The target is a sigma factor-like helix-turn-helix DNA-binding protein from Candidatus Binatus sp., or possibly one domain of it: MKRQLNARKSTLPDVNHREDEARQLLAALPSQEQRIVRMRFGIDSEDYAVKEVARVLGISEAEVRTVEDKFLGRFRQTGPT

The starting binder is a 122-residue nanobody: QVQLVESGGGSVQPGGSLRLSCVVSGYLSSNSVLGWFRQVPGKGLEWVSGIIRLDDGAYYADSVKGRFTISQDNAKNTVYLQMNSLKPEDTAMYYCAAEHFLRSYSDGDSYWGKGTQVTVSS

Predicted starting complex, target first:
Amino acid sequence: MKRQLNARKSTLPDVNHREDEARQLLAALPSQEQRIVRMRFGIDSEDYAVKEVARVLGISEAEVRTVEDKFLGRFRQTGPT
Amino acid sequence: QVQLVESGGGSVQPGGSLRLSCVVSGYLSSNSVLGWFRQVPGKGLEWVSGIIRLDDGAYYADSVKGRFTISQDNAKNTVYLQMNSLKPEDTAMYYCAAEHFLRSYSDGDSYWGKGTQVTVSS
């Protein structure tokens, strides 16, 4: 049975702050790169594997991994040590 | 379909330690935060700790900082809560929960385990 989580709104300021930071980093990417990240991590969509993102967008797997690594690298720099 | 199963609860004296486990079955995206919540009967849910899958970032409620440690083992699809220096006020039913980290406009759902009881008493 699923239970609605309301505690996150009032008791998770660090996690909510991290979500805001991730959204800012995502918004700073070029539009195509934003689409890559959204598909890879299941934001507004199902999760797509690297190969599937490459196929759908008509780009190489290397390009997908490069964008993914760029986003994750930036996100990790702002997180807890 | 994602299922979460907690284990590791039990009874312990004040000052003792327990390690809770939460085994995830099914697919859970990299865009997830997993956490531990607790509840004393007749009171609301209290968030205890969370871990962001994307960067392994670990977060804690003030009441448990320095005593509890959350971690994950990707090979076993398991999240742990190491609880040290346990106090009677830590007595509660502990639940593992998961939801999306970067929430979409329509996200409102989360997944919950059935809970594991932790009792700290003399």

The site centres on the target helix carrying Arg18, Glu19, Ala22 and Arg23, together with the hydrophobic Phe41, Leu72 and Phe75. It extends to the loop bearing Ile43, Asp44 and Asp47 and to the target's N-terminal stretch. Numbering runs sequentially along each chain, without an antibody scheme. All the structures and binding effects here are computed, and none is measured.

We begin in CDR1 with p.Tyr27Lys, replacing a tyrosine that lies against target Asp47 and hydrogen-bonds to it. Compared with the starting design, this is predicted to enhance affinity. Lys27 makes no lasting contact, but binder Ser29 gains a hydrogen bond to the backbone of target Phe41, so losing the ring may let the loop settle better. This becomes the best design so far.

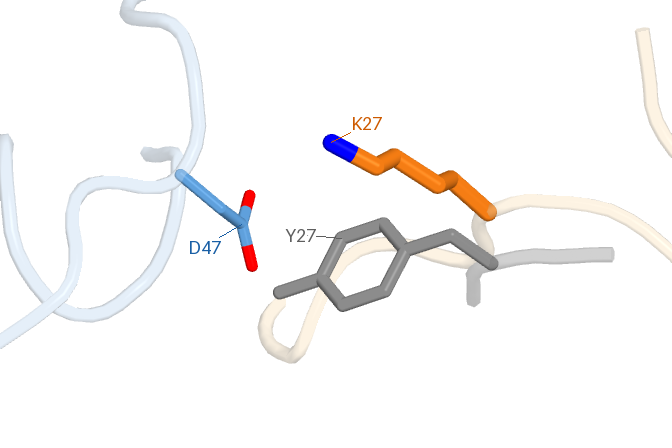
The p.Tyr27Lys replacement beside target Asp47, with the old side chain gray, the new one orange and target residues blue. Dashes in these pictures mark polar contacts in a single prediction; a bond that most other predictions lack is treated as absent in the text.

Next, p.Glu99Ser changes a CDR3 residue with no steady hold on the target in this design. The modelled variant engages the target less strongly than the best design so far. Ser99 has no partner either, yet the binder moves, and the contacts do not explain why. Glu99 stays.

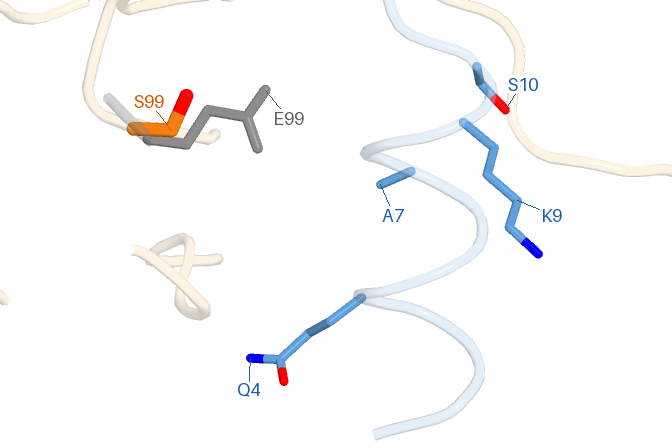
The p.Glu99Ser replacement with target Gln4, Ala7, Lys9 and Ser10.

In p.Arg103Gly/p.Asp107Ser, also in CDR3, the arginine forms a salt bridge with target Glu19 and backbone hydrogen bonds to Glu19 and Arg23, while the aspartate has no regular partner. Introducing the pair sharply lowers predicted affinity, and no reliable binding mode emerges. The missing salt bridge is a plausible cause, though the two replacements cannot be separated.

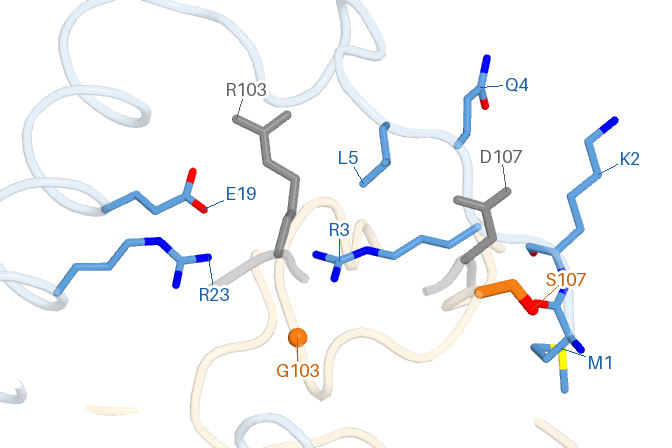
The p.Arg103Gly/p.Asp107Ser variant laid onto the earlier pose, with target Met1 to Leu5, Glu19 and Arg23.

The candidate p.Asp55Tyr/p.Tyr59Phe turns to CDR2. Binder Asp55 pairs with target Arg18 and rests on Phe75; binder Tyr59 hydrogen-bonds to the same arginine and contacts Asp14 and Pro80. The variant is expected to lose much affinity, and it cannot be placed with confidence. Removing both the carboxylate and the hydroxyl probably leaves target Arg18 short of polar partners.

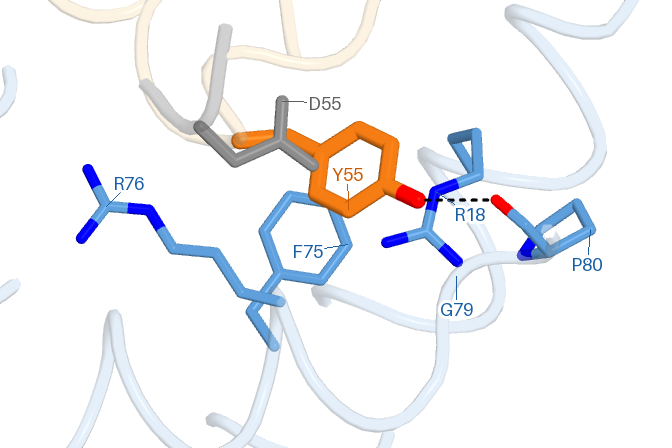
The p.Asp55Tyr replacement with target Arg18, Phe75, Arg76 and Pro80.

With p.Ser30Trp/p.Ser104Pro, we alter a CDR1 serine that touches target Phe41 and hydrogen-bonds to Asp47, and a CDR3 serine bonded to target Asp44. The pair is predicted to enhance affinity over the best design so far. Trp30 keeps the Phe41 contact and the backbone bond to Asp47, Pro104 only grazes Asp44, and binder Leu102 leaves target Glu19. The indole may cover Phe41 better, or the proline may stiffen CDR3; neither can be credited alone. Both are carried forward.

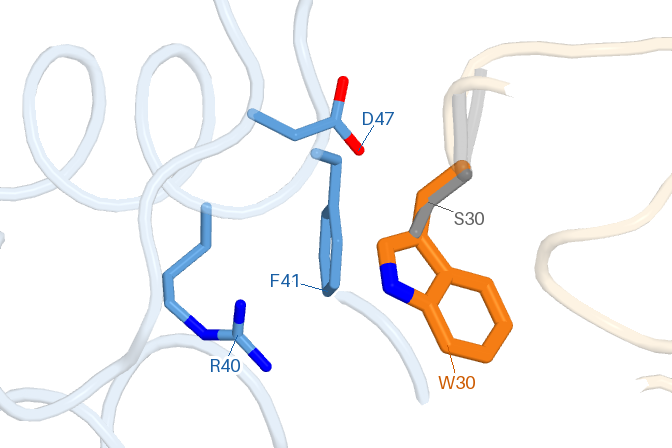
The p.Ser30Trp replacement with target Arg40, Phe41 and Asp47.

Then comes p.Leu102Gln, at a CDR3 leucine nestled against target Ala22, Arg23 and Ile43. In the model, this variant engages the target far less strongly. Gln102 lies against target Glu19 instead, the binder reorients, and its Ser29 and Trp30 lose their hydrogen bonds to the target. An amide is probably a poor match for the largely nonpolar surface the leucine covered.

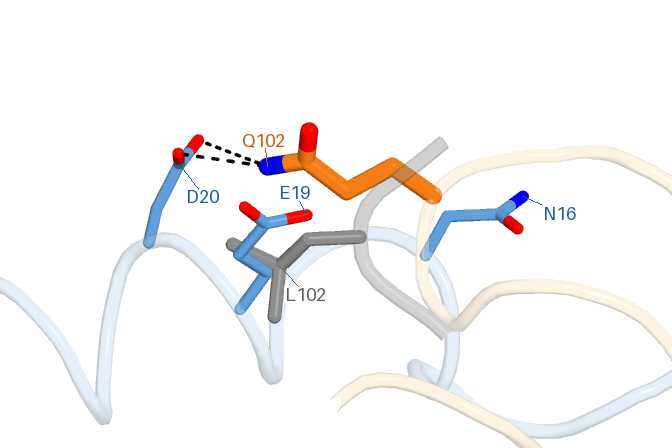
The p.Leu102Gln replacement with target Asn16, Glu19 and Asp20, the old binder laid onto the new pose.

Back in CDR2, p.Ile52Thr shortens a side chain that leans on target Arg18. Introducing it lowers computed affinity greatly. Thr52 makes no stable contact, and the binder slides, bringing framework residues against target Thr11 and Pro13 while its Phe101 leaves target Ala22. The isoleucine likely supports the aliphatic part of the arginine in a way the smaller, polar threonine cannot.

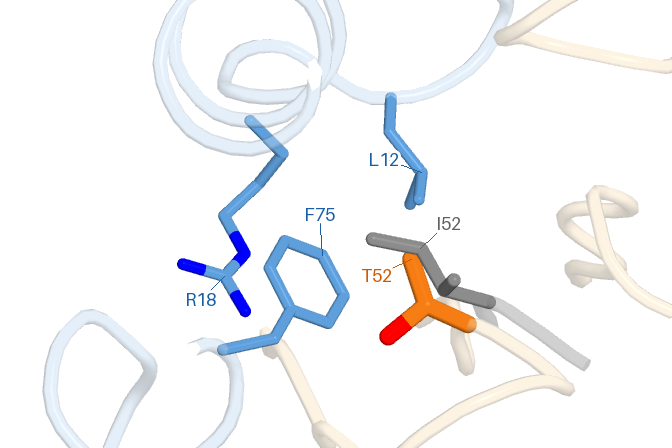
The p.Ile52Thr replacement with target Leu12, Arg18 and Phe75.

In p.Ser29Tyr/p.Tyr111Arg, the serine hydrogen-bonds to target Asp47 and the Phe41 backbone, while the CDR3 tyrosine just brushes target Met1 and Lys2. The variant is predicted to lose a great deal of affinity. Tyr29 reaches target Glu46 and Asp47, Arg111 finds no steady partner, and the binder is displaced. A ring may not fit where the serine sat, although Arg111 could contribute.

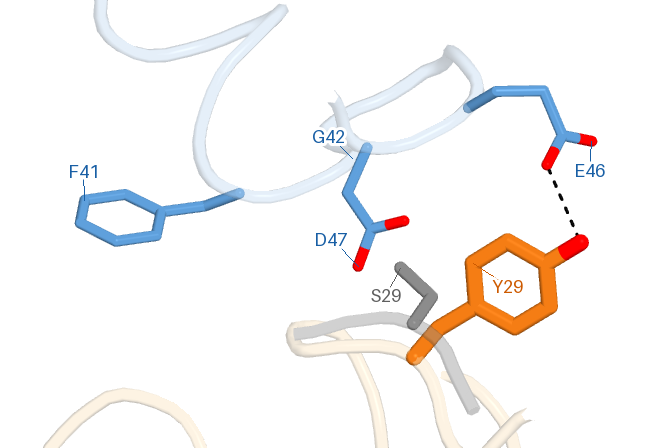
The p.Ser29Tyr replacement with target Phe41, Gly42, Glu46 and Asp47.

The pair p.Trp30Gly/p.Arg103Leu removes the indole lying on target Phe41 and the arginine that bridges to target Glu19 and lies close to Arg8. Against the best design so far, it is predicted to reduce affinity severely, leaving no trustworthy model of the complex. Leucine avoids the like charge of target Arg8 but cannot pair with Glu19, and glycine gives up the aromatic surface; either loss could matter.

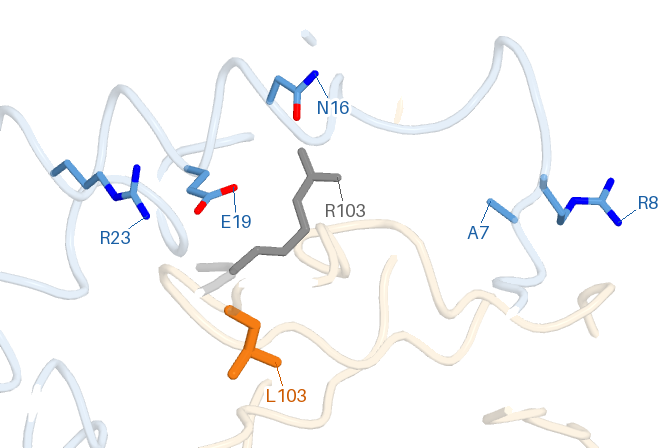
The p.Arg103Leu replacement with target Arg8, Asn16, Glu19 and Arg23.

The single replacement p.Leu54Asn affects the CDR2 leucine in contact with target Phe41 and Leu72. The variant is computed to engage the target far more weakly, and its position is uncertain. Asparagine is similar in size but polar, which suggests this patch needs a hydrophobic partner.

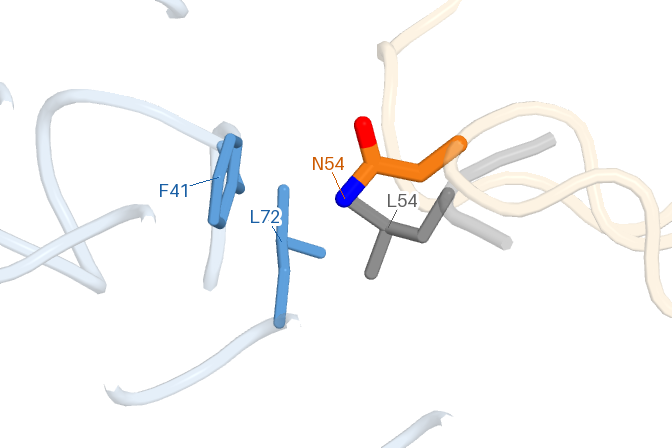
The p.Leu54Asn variant laid onto the earlier pose, with target Phe41 and Leu72.

In p.Trp30Gly/p.Glu99Arg, the tryptophan on target Phe41 is replaced along with a glutamate that now skims target Leu5. Introducing both lowers predicted affinity steeply. Arg99 gains a salt bridge with target Glu19, but Gly30 makes no steady contact, the binder shifts, and its Asn31 loses hydrogen bonds to the backbone of target Phe41 and Gly42. A loosened CDR1 may be responsible, though the serine result suggests position 99 is sensitive too.

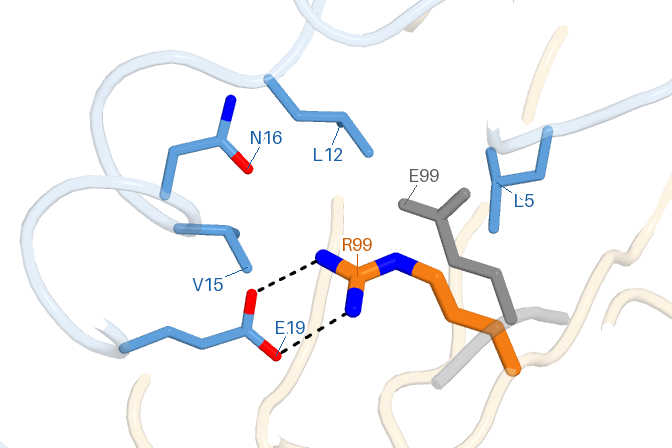
The p.Glu99Arg replacement with target Leu5, Val15, Asn16 and Glu19.

The candidate p.Tyr59Val/p.Leu102Asp changes the tyrosine spanning target Asp14, Val15, Arg18 and Pro80, and the leucine on target Ala22, Arg23 and Ile43. It is expected to lose affinity heavily, and the prediction settles on no dependable arrangement. Valine lacks the tyrosine's reach and hydroxyl, while aspartate puts a charge where glutamine already fared poorly, so both may contribute.

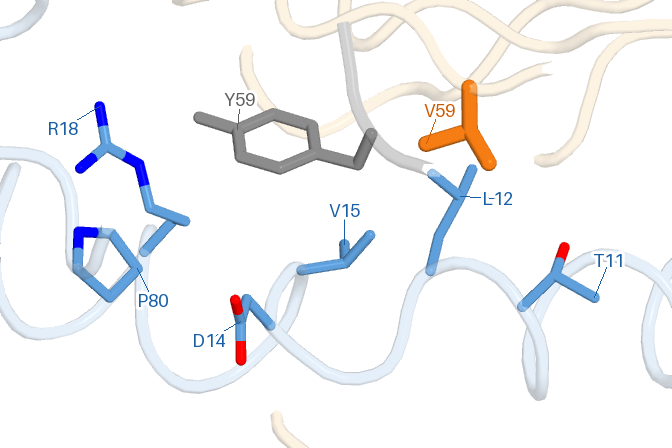
The p.Tyr59Val replacement with target Asp14, Val15, Arg18 and Pro80.

With p.Ser29Val/p.Tyr59Gly, that tyrosine is replaced together with the serine bonded to target Phe41 and Asp47. The combination is predicted to reduce affinity greatly. Val29 touches target Gly42 and Asp47 without hydrogen-bonding, Gly59 holds nothing, and the repositioned binder loses the salt bridge from its Arg103 to target Glu19. Weakening two separate parts of the interface probably lets it drift.

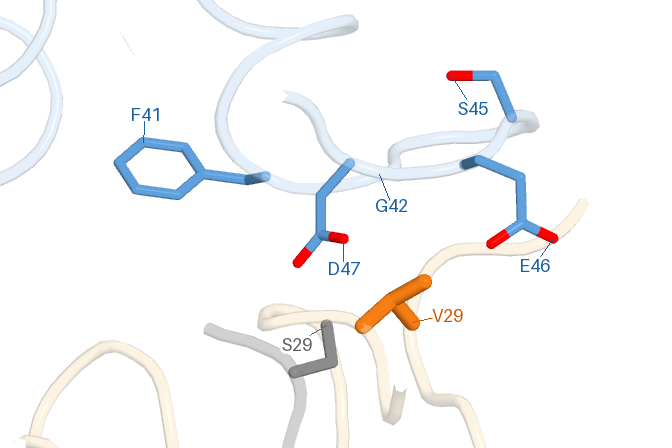
The p.Ser29Val replacement with target Phe41, Gly42, Glu46 and Asp47.

Now p.Leu54Gln revisits the leucine against target Phe41 and Leu72. The modelled variant engages the target far less strongly than the best design so far, with no convincing placement. Since the longer amide fares as poorly as asparagine, polarity seems a likelier problem than length.

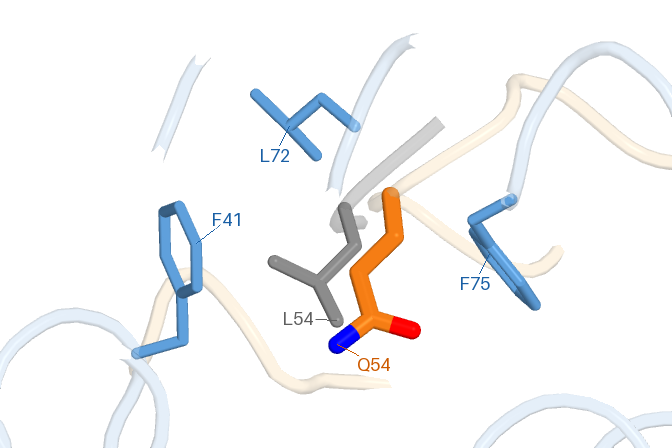
The p.Leu54Gln replacement with target Phe41, Leu72 and Phe75.

Next door, p.Asp55Thr replaces the aspartate that pairs with target Arg18 and touches Phe75. Introducing it lowers predicted affinity, though less drastically. Thr55 keeps the Phe75 contact, but the salt bridge is gone and binder Leu54 loses target Leu72. The charge pair apparently helps seat CDR2.

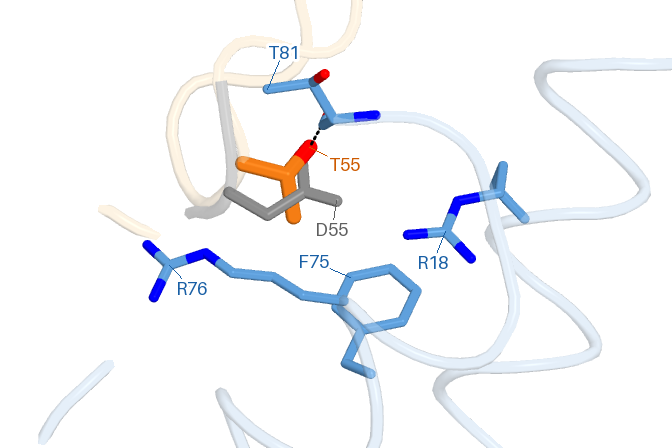
The p.Asp55Thr replacement with target Arg18, Phe75 and Arg76.

In p.Ser29Pro/p.Phe101Leu, the serine bonded to target Phe41 and Asp47 changes along with the CDR3 phenylalanine lying across target Arg18, Glu19, Ala22 and Phe75. The variant is predicted to lose much of its affinity. Pro29 touches target Gly42 but lacks the serine's hydrogen bonds, binder Asn31 loses its bond to Gly42, and Leu101 no longer reaches target Ala22. A disturbed CDR1 and a less well filled site could each be to blame.

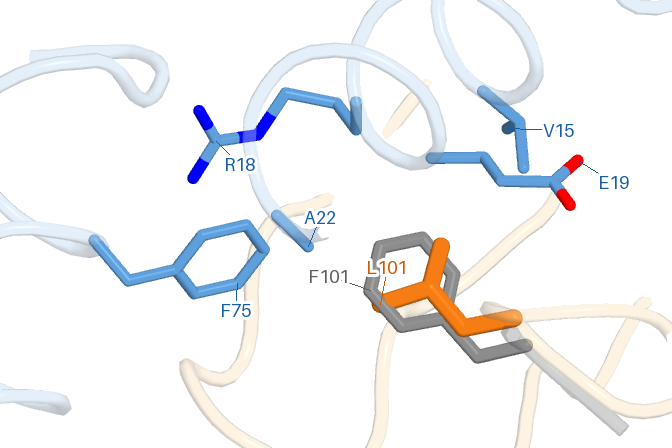
The p.Phe101Leu replacement with target Arg18, Glu19, Ala22 and Phe75.

The best design overall is p.Tyr27Lys/p.Ser30Trp/p.Ser104Pro, which has a confidently modelled interface and is predicted to bind far better than the start: QVQLVESGGGSVQPGGSLRLSCVVSGKLSWNSVLGWFRQVPGKGLEWVSGIIRLDDGAYYADSVKGRFTISQDNAKNTVYLQMNSLKPEDTAMYYCAAEHFLRPYSDGDSYWGKGTQVTVSS

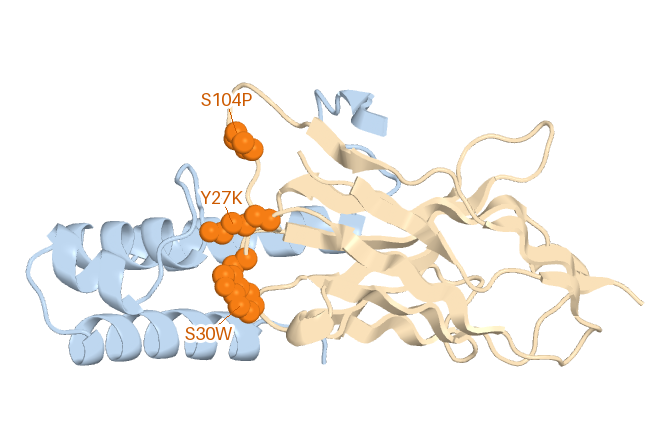
The final complex, with the target pale blue, the binder pale orange and the side chains that differ from the start as orange spheres.

For this target, the predictions favor hydrophobic side chains at binder positions 52, 54 and 102: isoleucine against target Arg18, leucine on Phe41 and Leu72, and leucine on Ala22 and Ile43. They also favor an acid at binder position 55 to pair with target Arg18, and keeping binder Glu99, for reasons the contacts leave unclear. Single replacements support each of these.

On evidence from paired replacements only, they favor binder Tyr59 and Phe101 around target Arg18, and binder Arg103 opposite target Glu19. Along target Phe41 to Asp47, they favor a small hydrogen-bonding Ser29 and an aromatic Trp30, which came in together with Pro104; position 27 does better as lysine than tyrosine. The things to avoid are polar groups on the hydrophobic patches, stripping target Arg18 or Glu19 of their partners, and counting on a new salt bridge to make up for a displaced binder.